# Tuning an antibody against a Thermodesulfobacteriota response regulator

The target is a Thermodesulfobacteriota response regulator containing CheY-like receiver, AAA-type ATPase and DNA-binding domains.

Target sequence, possibly a single domain: MSARTILIIEDEMHMRRFLGTLFEMAGFEPLLARNGEEGIKAARTRKPGIILLDMMMPRQGGLVTYRQLKTEPDLAAIPVVVLSGVPRDTALHALPMLSAIHGFPLSEPEAYLEKPPKPDELVPLIERIMLERDAARAGNNTLPAP

Starting antibody Fv, with heavy and light chains each numbered sequentially: VH: DVQLQESGPSLVKPSQTLSLTCSVTGDSITRHFYSWIRKFPGNRLEYMGYVSSSGSTYYNPSLKSRISITRDTSKNQYYLDLNSVTTEDTATYYCANGSGGYWGQGTLVTVSA VL: DIVLTQSPATLSVTPGNSVSLSCRASQSVSDNLHWYQQKSHESPRLLIKFADLRESGIPSRFSGSGSGTDFTLSINSVETEDFGMYFCQQKISDPTTFGGGTKLEIK

Folding the sequences together gives this model.
Amino acid sequence: MSARTILIIEDEMHMRRFLGTLFEMAGFEPLLARNGEEGIKAARTRKPGIILLDMMMPRQGGLVTYRQLKTEPDLAAIPVVVLSGVPRDTALHALPMLSAIHGFPLSEPEAYLEKPPKPDELVPLIERIMLERDAARAGNNTLPAP
Amino acid sequence: DVQLQESGPSLVKPSQTLSLTCSVTGDSITRHFYSWIRKFPGNRLEYMGYVSSSGSTYYNPSLKSRISITRDTSKNQYYLDLNSVTTEDTATYYCANGSGGYWGQGTLVTVSA
Amino acid sequence: DIVLTQSPATLSVTPGNSVSLSCRASQSVSDNLHWYQQKSHESPRLLIKFADLRESGIPSRFSGSGSGTDFTLSINSVETEDFGMYFCQQKISDPTTFGGGTKLEIK
């Protein structure tokens, strides 16, 4: 991983730009995309270390984008954190129907957060995911002592 | 307050290596991206590359075989080496943080022909 | 590489009037377009990030707009301290690139 780049795919301008500033202040290089098409293009070009995806983009764009991110071989390993405009319980009920109907062979999102995200919850979560990915790549994981 | 300051020679001969240091105060270079940018005569800006918070580097492909960016986190400094310079490398060299909110004062490096 | 084309190359203005500077990208950069000012003998100064977010300490007479390929920096009621070079920068694609600049000068 050559950079601490975060790709933010969010159609709502104020949230998108708020998240950009938030992660810039936290030491990331944020990339902003207004929709799935722009997001996928940015992911292909920049290979970000992590993606923050709004699942509730119009015309089911969030789900379509998630599927594409996880089916494209060069992108599938990039961790994805999903934001949702509905309560987690509601989203968890709806997601199994969509995923199970199609038998998705896809990894689950790294995390699922309700919008609006709390900055003091979101930034540490993103940093933890990145540290765990870096540790796994460096082989720093050790077996627990019996 | 973050402050950046470039240092190094102002005159370099063709075929030599241009070496510059950026000294950073007010922030740890392990917390953000840090970049090198140059401005040619005629006001053209060229992004040269960066070192990330994790120490990973990116180099502009136009410079890839000639450029190296390194850092010393104990000194809170990062460095530019540009090999095999020509008179076309004459420019003002800037260090900057990744957001572009803080820049050094710039140092003019002349490659004499 | 994404080419950023700034126009006009030179813009002459009487202080007190308003101006708009254009930056056009060769392909979509979404919101990842940033504006810098550089006065004579100074380093570049970040004015606007992510198309329309004013950097801390930048006067409110500076504003940015646009998304995708067409971007504008507006200066309402230009002051004498505003004369100098203005550059746009995209950060969505490697290599990161700058526009050729617009020189804002006194008429």

None of these antibodies has been made or tested, so every structure and outcome is a computed prediction.

## Round 1: What does heavy Ser99→Asn do?

Prediction: It ranks worse than the starting design, which remains the incumbent.

Heavy Ser99, in CDR-H3, rests against target Glu24, and asparagine does the same. Trading the small hydroxyl for a larger amide brings no new interaction, and the contacts do not explain the drop.

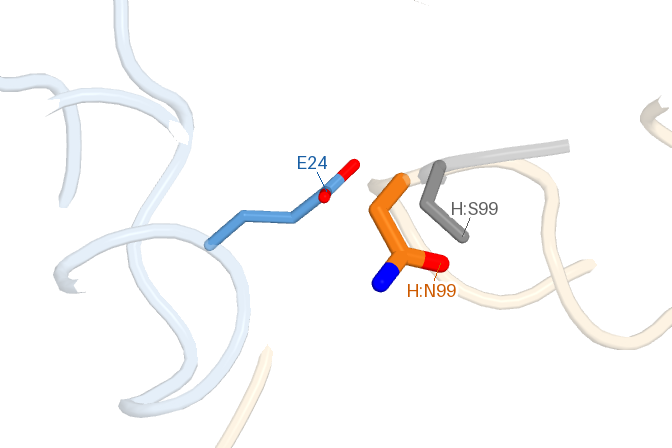
Heavy Ser99→Asn beside target Glu24, with the old side chain in gray, the new one in orange and the target in blue. Throughout, dashed lines are the polar contacts of just the one model drawn; only those that persist from model to model count as bonds in the text.

## Round 2: How does light Asp52→Ser fare?

Prediction: The design ranks better and becomes the incumbent.

In CDR-L2, light Asp52 lies against target Arg17 and forms a salt bridge with it. Serine offers a hydrogen bond instead. Light Asp31 already pairs with that arginine, so a small, neutral partner may suit the spot better than another carboxylate.

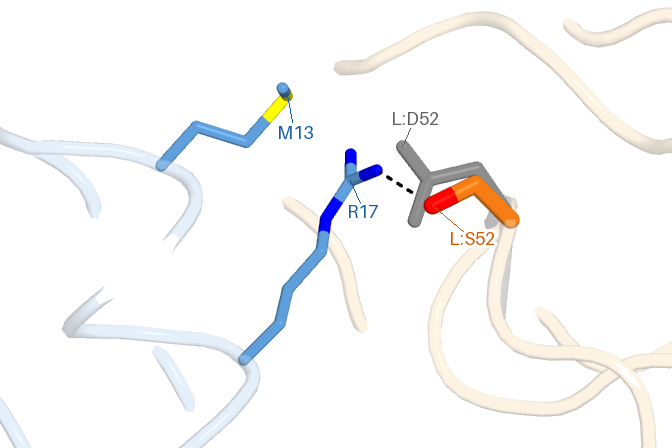
Light Asp52→Ser with target Met13 and Arg17.

## Round 3: What if heavy Ser99→Thr, light Ala51→Val and light Glu55→Leu come together?

Prediction: This combination ranks far worse and is dropped.

In the incumbent, heavy Ser99 meets target Glu24. Over in CDR-L2, light Ala51 grazes target Arg17, and light Glu55 has no consistent target partner. The variant yields no reliable bound structure. A branched valine might crowd the loop near the arginine, but this round cannot separate the mutations.

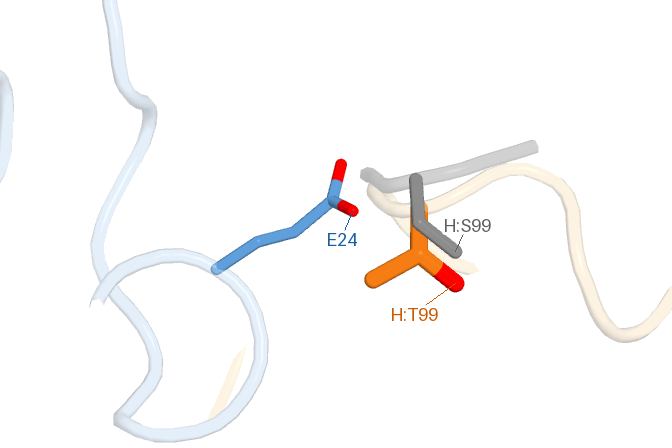
Heavy Ser99→Thr with target Glu24.

## Round 4: What about heavy Ser99→Thr and light Glu55→Leu with light Thr96→Lys?

Prediction: Together they rank better, and all three carry forward.

Heavy Thr99 keeps serine's contact with target Glu24, while light Leu55, like the glutamate before it, makes no lasting contact. In CDR-L3, light Thr96 has no regular partner either, but the longer, positive lysine forms a salt bridge with target Glu29. It also comes close to the like charge of target Arg46.

The new bridge is a plausible source of the gain, though it is not tested alone. Since the other two mutations also appear in round 3, that result probably reflects the presence of light Val51, the absence of light Lys96, or both.

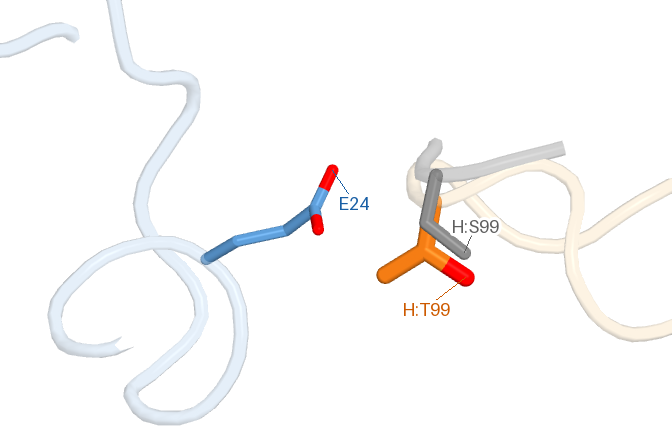
Heavy Ser99→Thr, one of this round's mutations, beside target Glu24.

## Round 5: What happens with light Asp31→Gln?

Prediction: It ranks far worse than the incumbent.

Light Asp31, in CDR-L1, forms salt bridges with target Arg16 and Arg17 and nestles against target Arg17 and Leu32. Glutamine is longer and uncharged, and with it the antibody cannot be placed with confidence. The likely cost is losing the negative charge that complements those arginines.

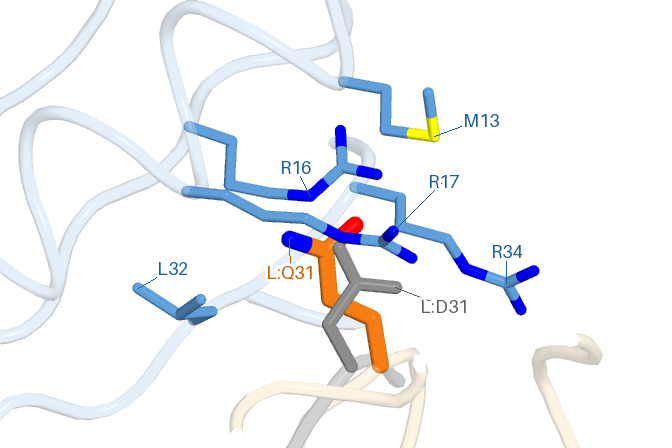
Light Asp31→Gln laid onto the earlier design's pose, among target Met13, Arg16, Arg17, Leu32 and Arg34.

## Round 6: Where does light Asn32→Ile land?

Prediction: The variant ranks far worse, so asparagine stays.

This CDR-L1 asparagine sits against target Leu32 and hydrogen-bonds to its backbone. Isoleucine might seem a natural neighbor for leucine, but its side chain cannot make hydrogen bonds, and no dependable pose emerges. The polar link probably helps hold the loop in register with the target's strand.

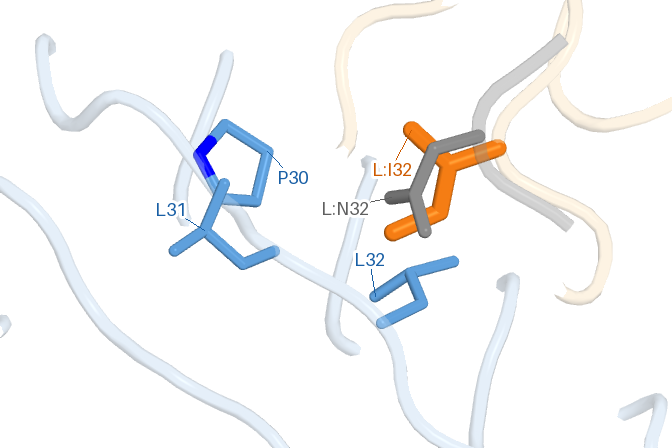
Light Asn32→Ile overlaid on the earlier design's pose, with target Pro30, Leu31 and Leu32.

## Round 7: What does light Asp31→Arg do?

Prediction: Arginine ranks far worse and is not kept.

The mutation puts a positive charge where aspartate pairs with target Arg16 and Arg17. There is no trustworthy model of the new contacts, but repulsion and extra bulk are reasonable suspects, on top of the missing carboxylate.

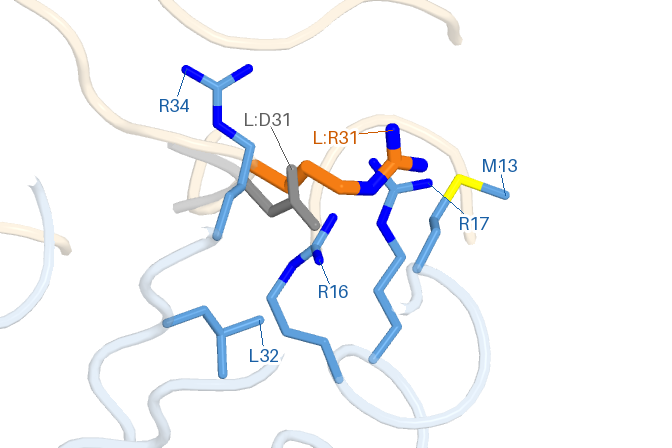
Light Asp31→Arg placed on the earlier design's pose, near target Met13, Arg16, Arg17, Leu32 and Arg34.

## Round 8: How does light Asp31→Leu compare?

Prediction: Against the incumbent, it ranks far worse.

Leucine leans on target Arg16 and Arg34 but cannot replace aspartate's salt bridges. The losses spread: light Ser28 gives up its hydrogen bond to target Glu38, light Asn32 its packing against target Leu32, and light Phe50 its backbone hydrogen bond to target Arg17. With polar, positive and hydrophobic replacements all faring badly, the aspartate appears to anchor its whole neighborhood.

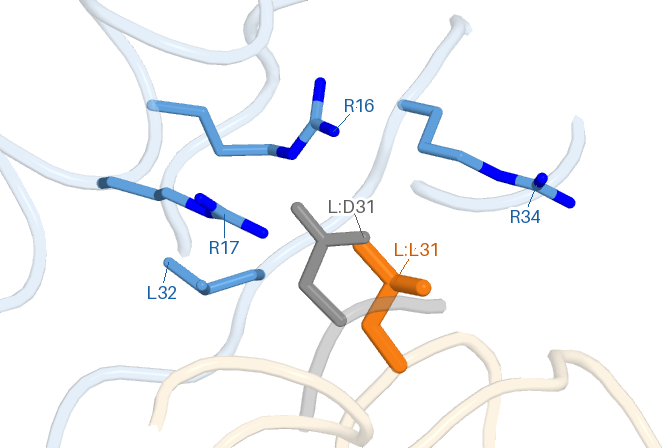
Light Asp31→Leu with target Arg16, Arg17, Leu32 and Arg34.

## Round 9: What comes of light Ser93→His?

Prediction: The ranking is about the same, and the incumbent stays.

Light Ser93, in CDR-L3, only brushes target Arg46. Histidine extends that faint contact to target Lys41 without engaging either residue firmly. There seems to be room for a ring here, but little for it to do.

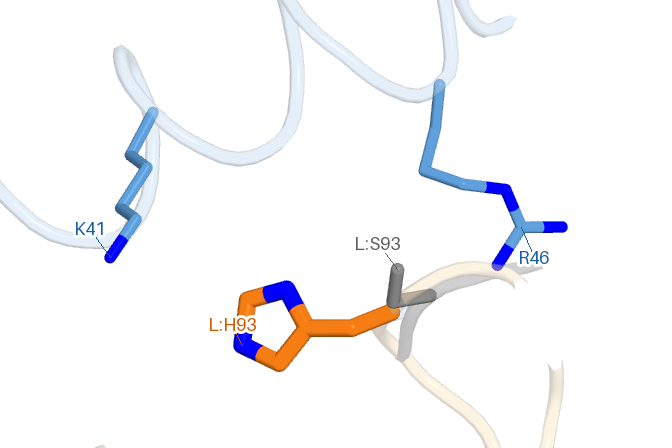
Light Ser93→His near target Lys41 and Arg46.

## Round 10: What is the effect of light Ile92→Phe?

Prediction: It ranks roughly level with the incumbent, which keeps isoleucine.

The packing partner of this CDR-L3 position shifts from target Leu31 to target Ala42, while the backbone hydrogen bond to target Arg46 persists. One hydrophobic contact apparently stands in for the other.

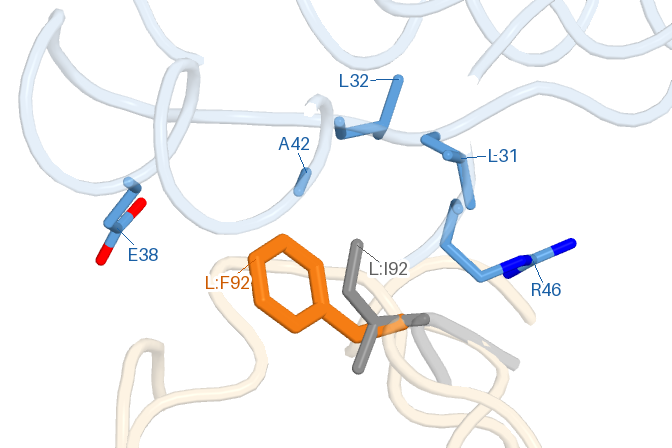
Light Ile92→Phe among target Leu31, Leu32, Glu38, Ala42 and Arg46.

## Round 11: How does heavy Ser53→Tyr fare?

Prediction: Tyrosine ranks worse, so serine remains.

In the incumbent's CDR-H2, heavy Ser53 makes only glancing contact with target Arg4. The much larger tyrosine lies against target Ala3 and Arg4, so the design falls despite added packing. The contacts leave this unexplained, though the target's N-terminal stretch may be too mobile to reward a large ring.

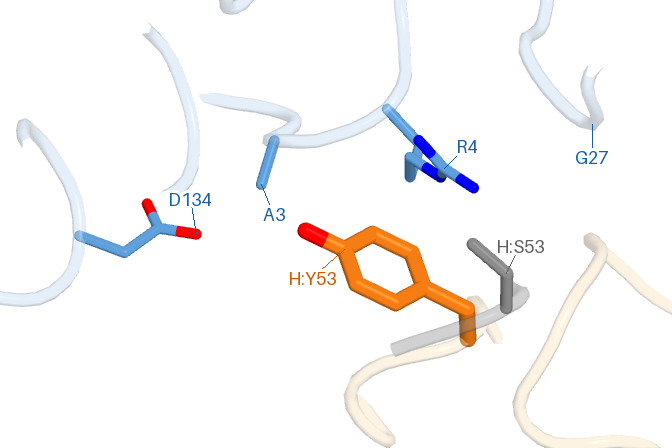
Heavy Ser53→Tyr with target Ala3, Arg4, Gly27 and Asp134.

## Round 12: What happens with heavy Tyr50→Phe?

Prediction: The result ranks worse and is set aside.

This CDR-H2 mutation removes only a hydroxyl, and either ring just skims target Glu29. The hydroxyl may suit the polar surroundings or support the loop, but the contacts show no clear cause.

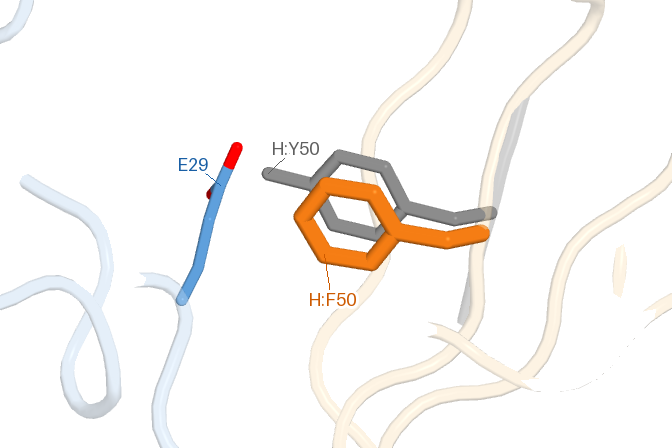
Heavy Tyr50→Phe beside target Glu29.

## Round 13: What does light Ser30→Asp do?

Prediction: It ranks far worse, leaving the incumbent in place.

From CDR-L1, light Ser30 hydrogen-bonds to target Glu38 and to the backbone of target Leu32. With aspartate, the modelled complex has no convincing arrangement. A hydroxyl can donate a hydrogen bond to glutamate, whereas a carboxylate would be expected to repel it. The charge that suits light position 31 thus seems misplaced just one residue away.

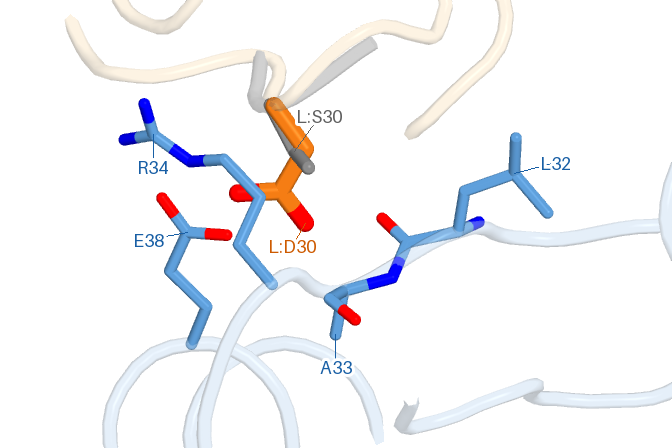
Light Ser30→Asp laid onto the earlier design's pose, with target Leu32, Ala33, Arg34 and Glu38.

## Round 14: How do light Ser30→Glu, Leu53→Val and Asp94→Phe fare together?

Prediction: The trio ranks far worse, and none is kept.

Each mutation alters an existing contact. Light Ser30 bonds to target Glu38 and the Leu32 backbone, light Leu53 in CDR-L2 rests on target Arg17, and light Asp94 in CDR-L3 both packs and forms a salt bridge with target Arg46.

The variant's placement is too uncertain to read. An acid at light position 30 echoes round 13, but shortening the leucine or removing the aspartate's charge could also contribute.

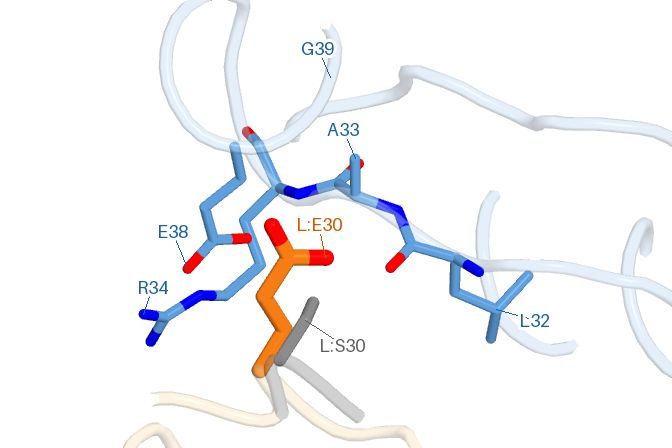
Light Ser30→Glu overlaid on the earlier design's pose, with target Leu32, Ala33, Arg34, Glu38 and Gly39.

## Round 15: Where does light Ser93→Glu land?

Prediction: Glutamate ranks better, giving a new incumbent.

Where serine grazes target Arg46, glutamate lightly touches target Lys41, Thr45 and Arg46. No new salt bridge appears, and neighboring light Asp94 stops packing against target Arg46. The gain may come from longer-range attraction to this positive stretch of helix, which would also fit the lack of change with mostly neutral histidine.

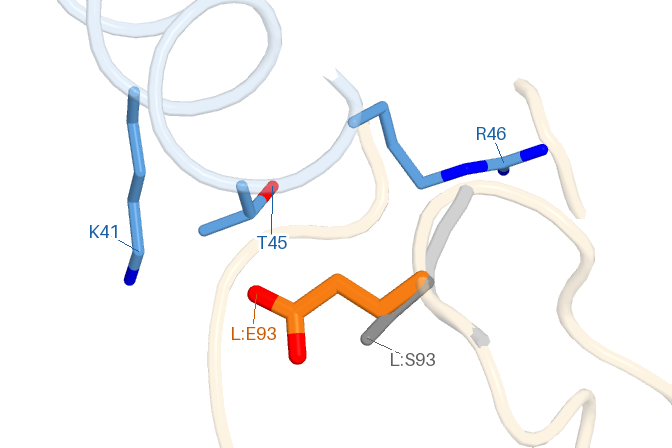
Light Ser93→Glu near target Lys41, Thr45 and Arg46.

## Round 16: What comes of light Ser52→Ala?

Prediction: The two designs rank about equally, and serine is retained.

Alanine loses the hydrogen bond to target Arg17 and scarcely reaches that residue, while light Asp31 loses its packing against target Arg16. The hydroxyl therefore seems dispensable, suggesting that round 2 owes more to removing aspartate than to adding a hydrogen bond.

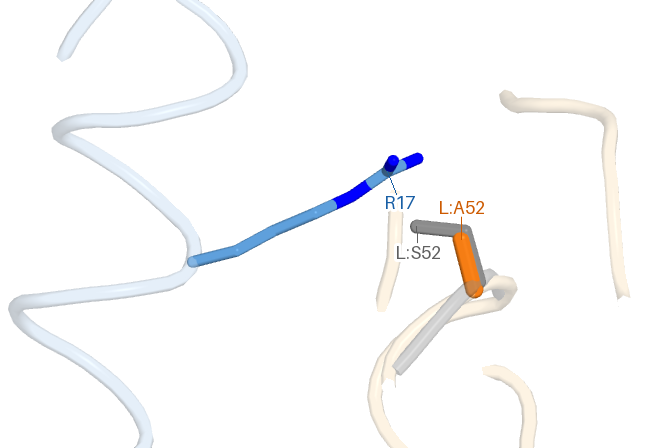
Light Ser52→Ala beside target Arg17.

## The final design

The best design overall is the incumbent from round 15, which ranks far better than the start and has a confidently predicted interface. It carries heavy Ser99→Thr and light Asp52→Ser, Glu55→Leu, Ser93→Glu and Thr96→Lys.

Final sequence: VH: DVQLQESGPSLVKPSQTLSLTCSVTGDSITRHFYSWIRKFPGNRLEYMGYVSSSGSTYYNPSLKSRISITRDTSKNQYYLDLNSVTTEDTATYYCANGTGGYWGQGTLVTVSA VL: DIVLTQSPATLSVTPGNSVSLSCRASQSVSDNLHWYQQKSHESPRLLIKFASLRLSGIPSRFSGSGSGTDFTLSINSVETEDFGMYFCQQKIEDPKTFGGGTKLEIK

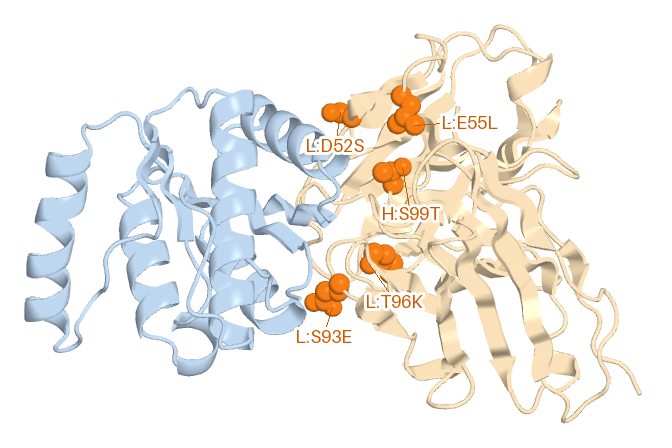
The whole final complex, with the target in pale blue, the antibody in pale orange and side chains that differ from the start as orange spheres.

## What this target wants from a binder

The predictions favor an interface led by the light chain, especially CDR-L1. They call for aspartate at light 31 facing target Arg16 and Arg17, asparagine at light 32 for the target Leu32 backbone, and a small hydrogen-bond donor at light 30 for target Glu38. Nearby, light Phe50 and Leu53 supply packing and light Lys49 pairs with target Glu24, though none is varied alone.

A small, neutral residue is preferred at light 52. In CDR-L3, the favored pattern is isoleucine or phenylalanine at 92 and glutamate at 93, near target Lys41 and Arg46. Light Asp94 pairs with target Arg46 and light Lys96 with target Glu29, although both are probed only in combined mutations.

The predictions argue against taking the acid from light 31, adding one at light 30, or making light 32 hydrophobic. On the heavy chain, they favor keeping Tyr50 and Ser53, with serine or threonine rather than asparagine at 99. Across this surface, well-placed charges and hydrogen bonds appear to matter more than added bulk.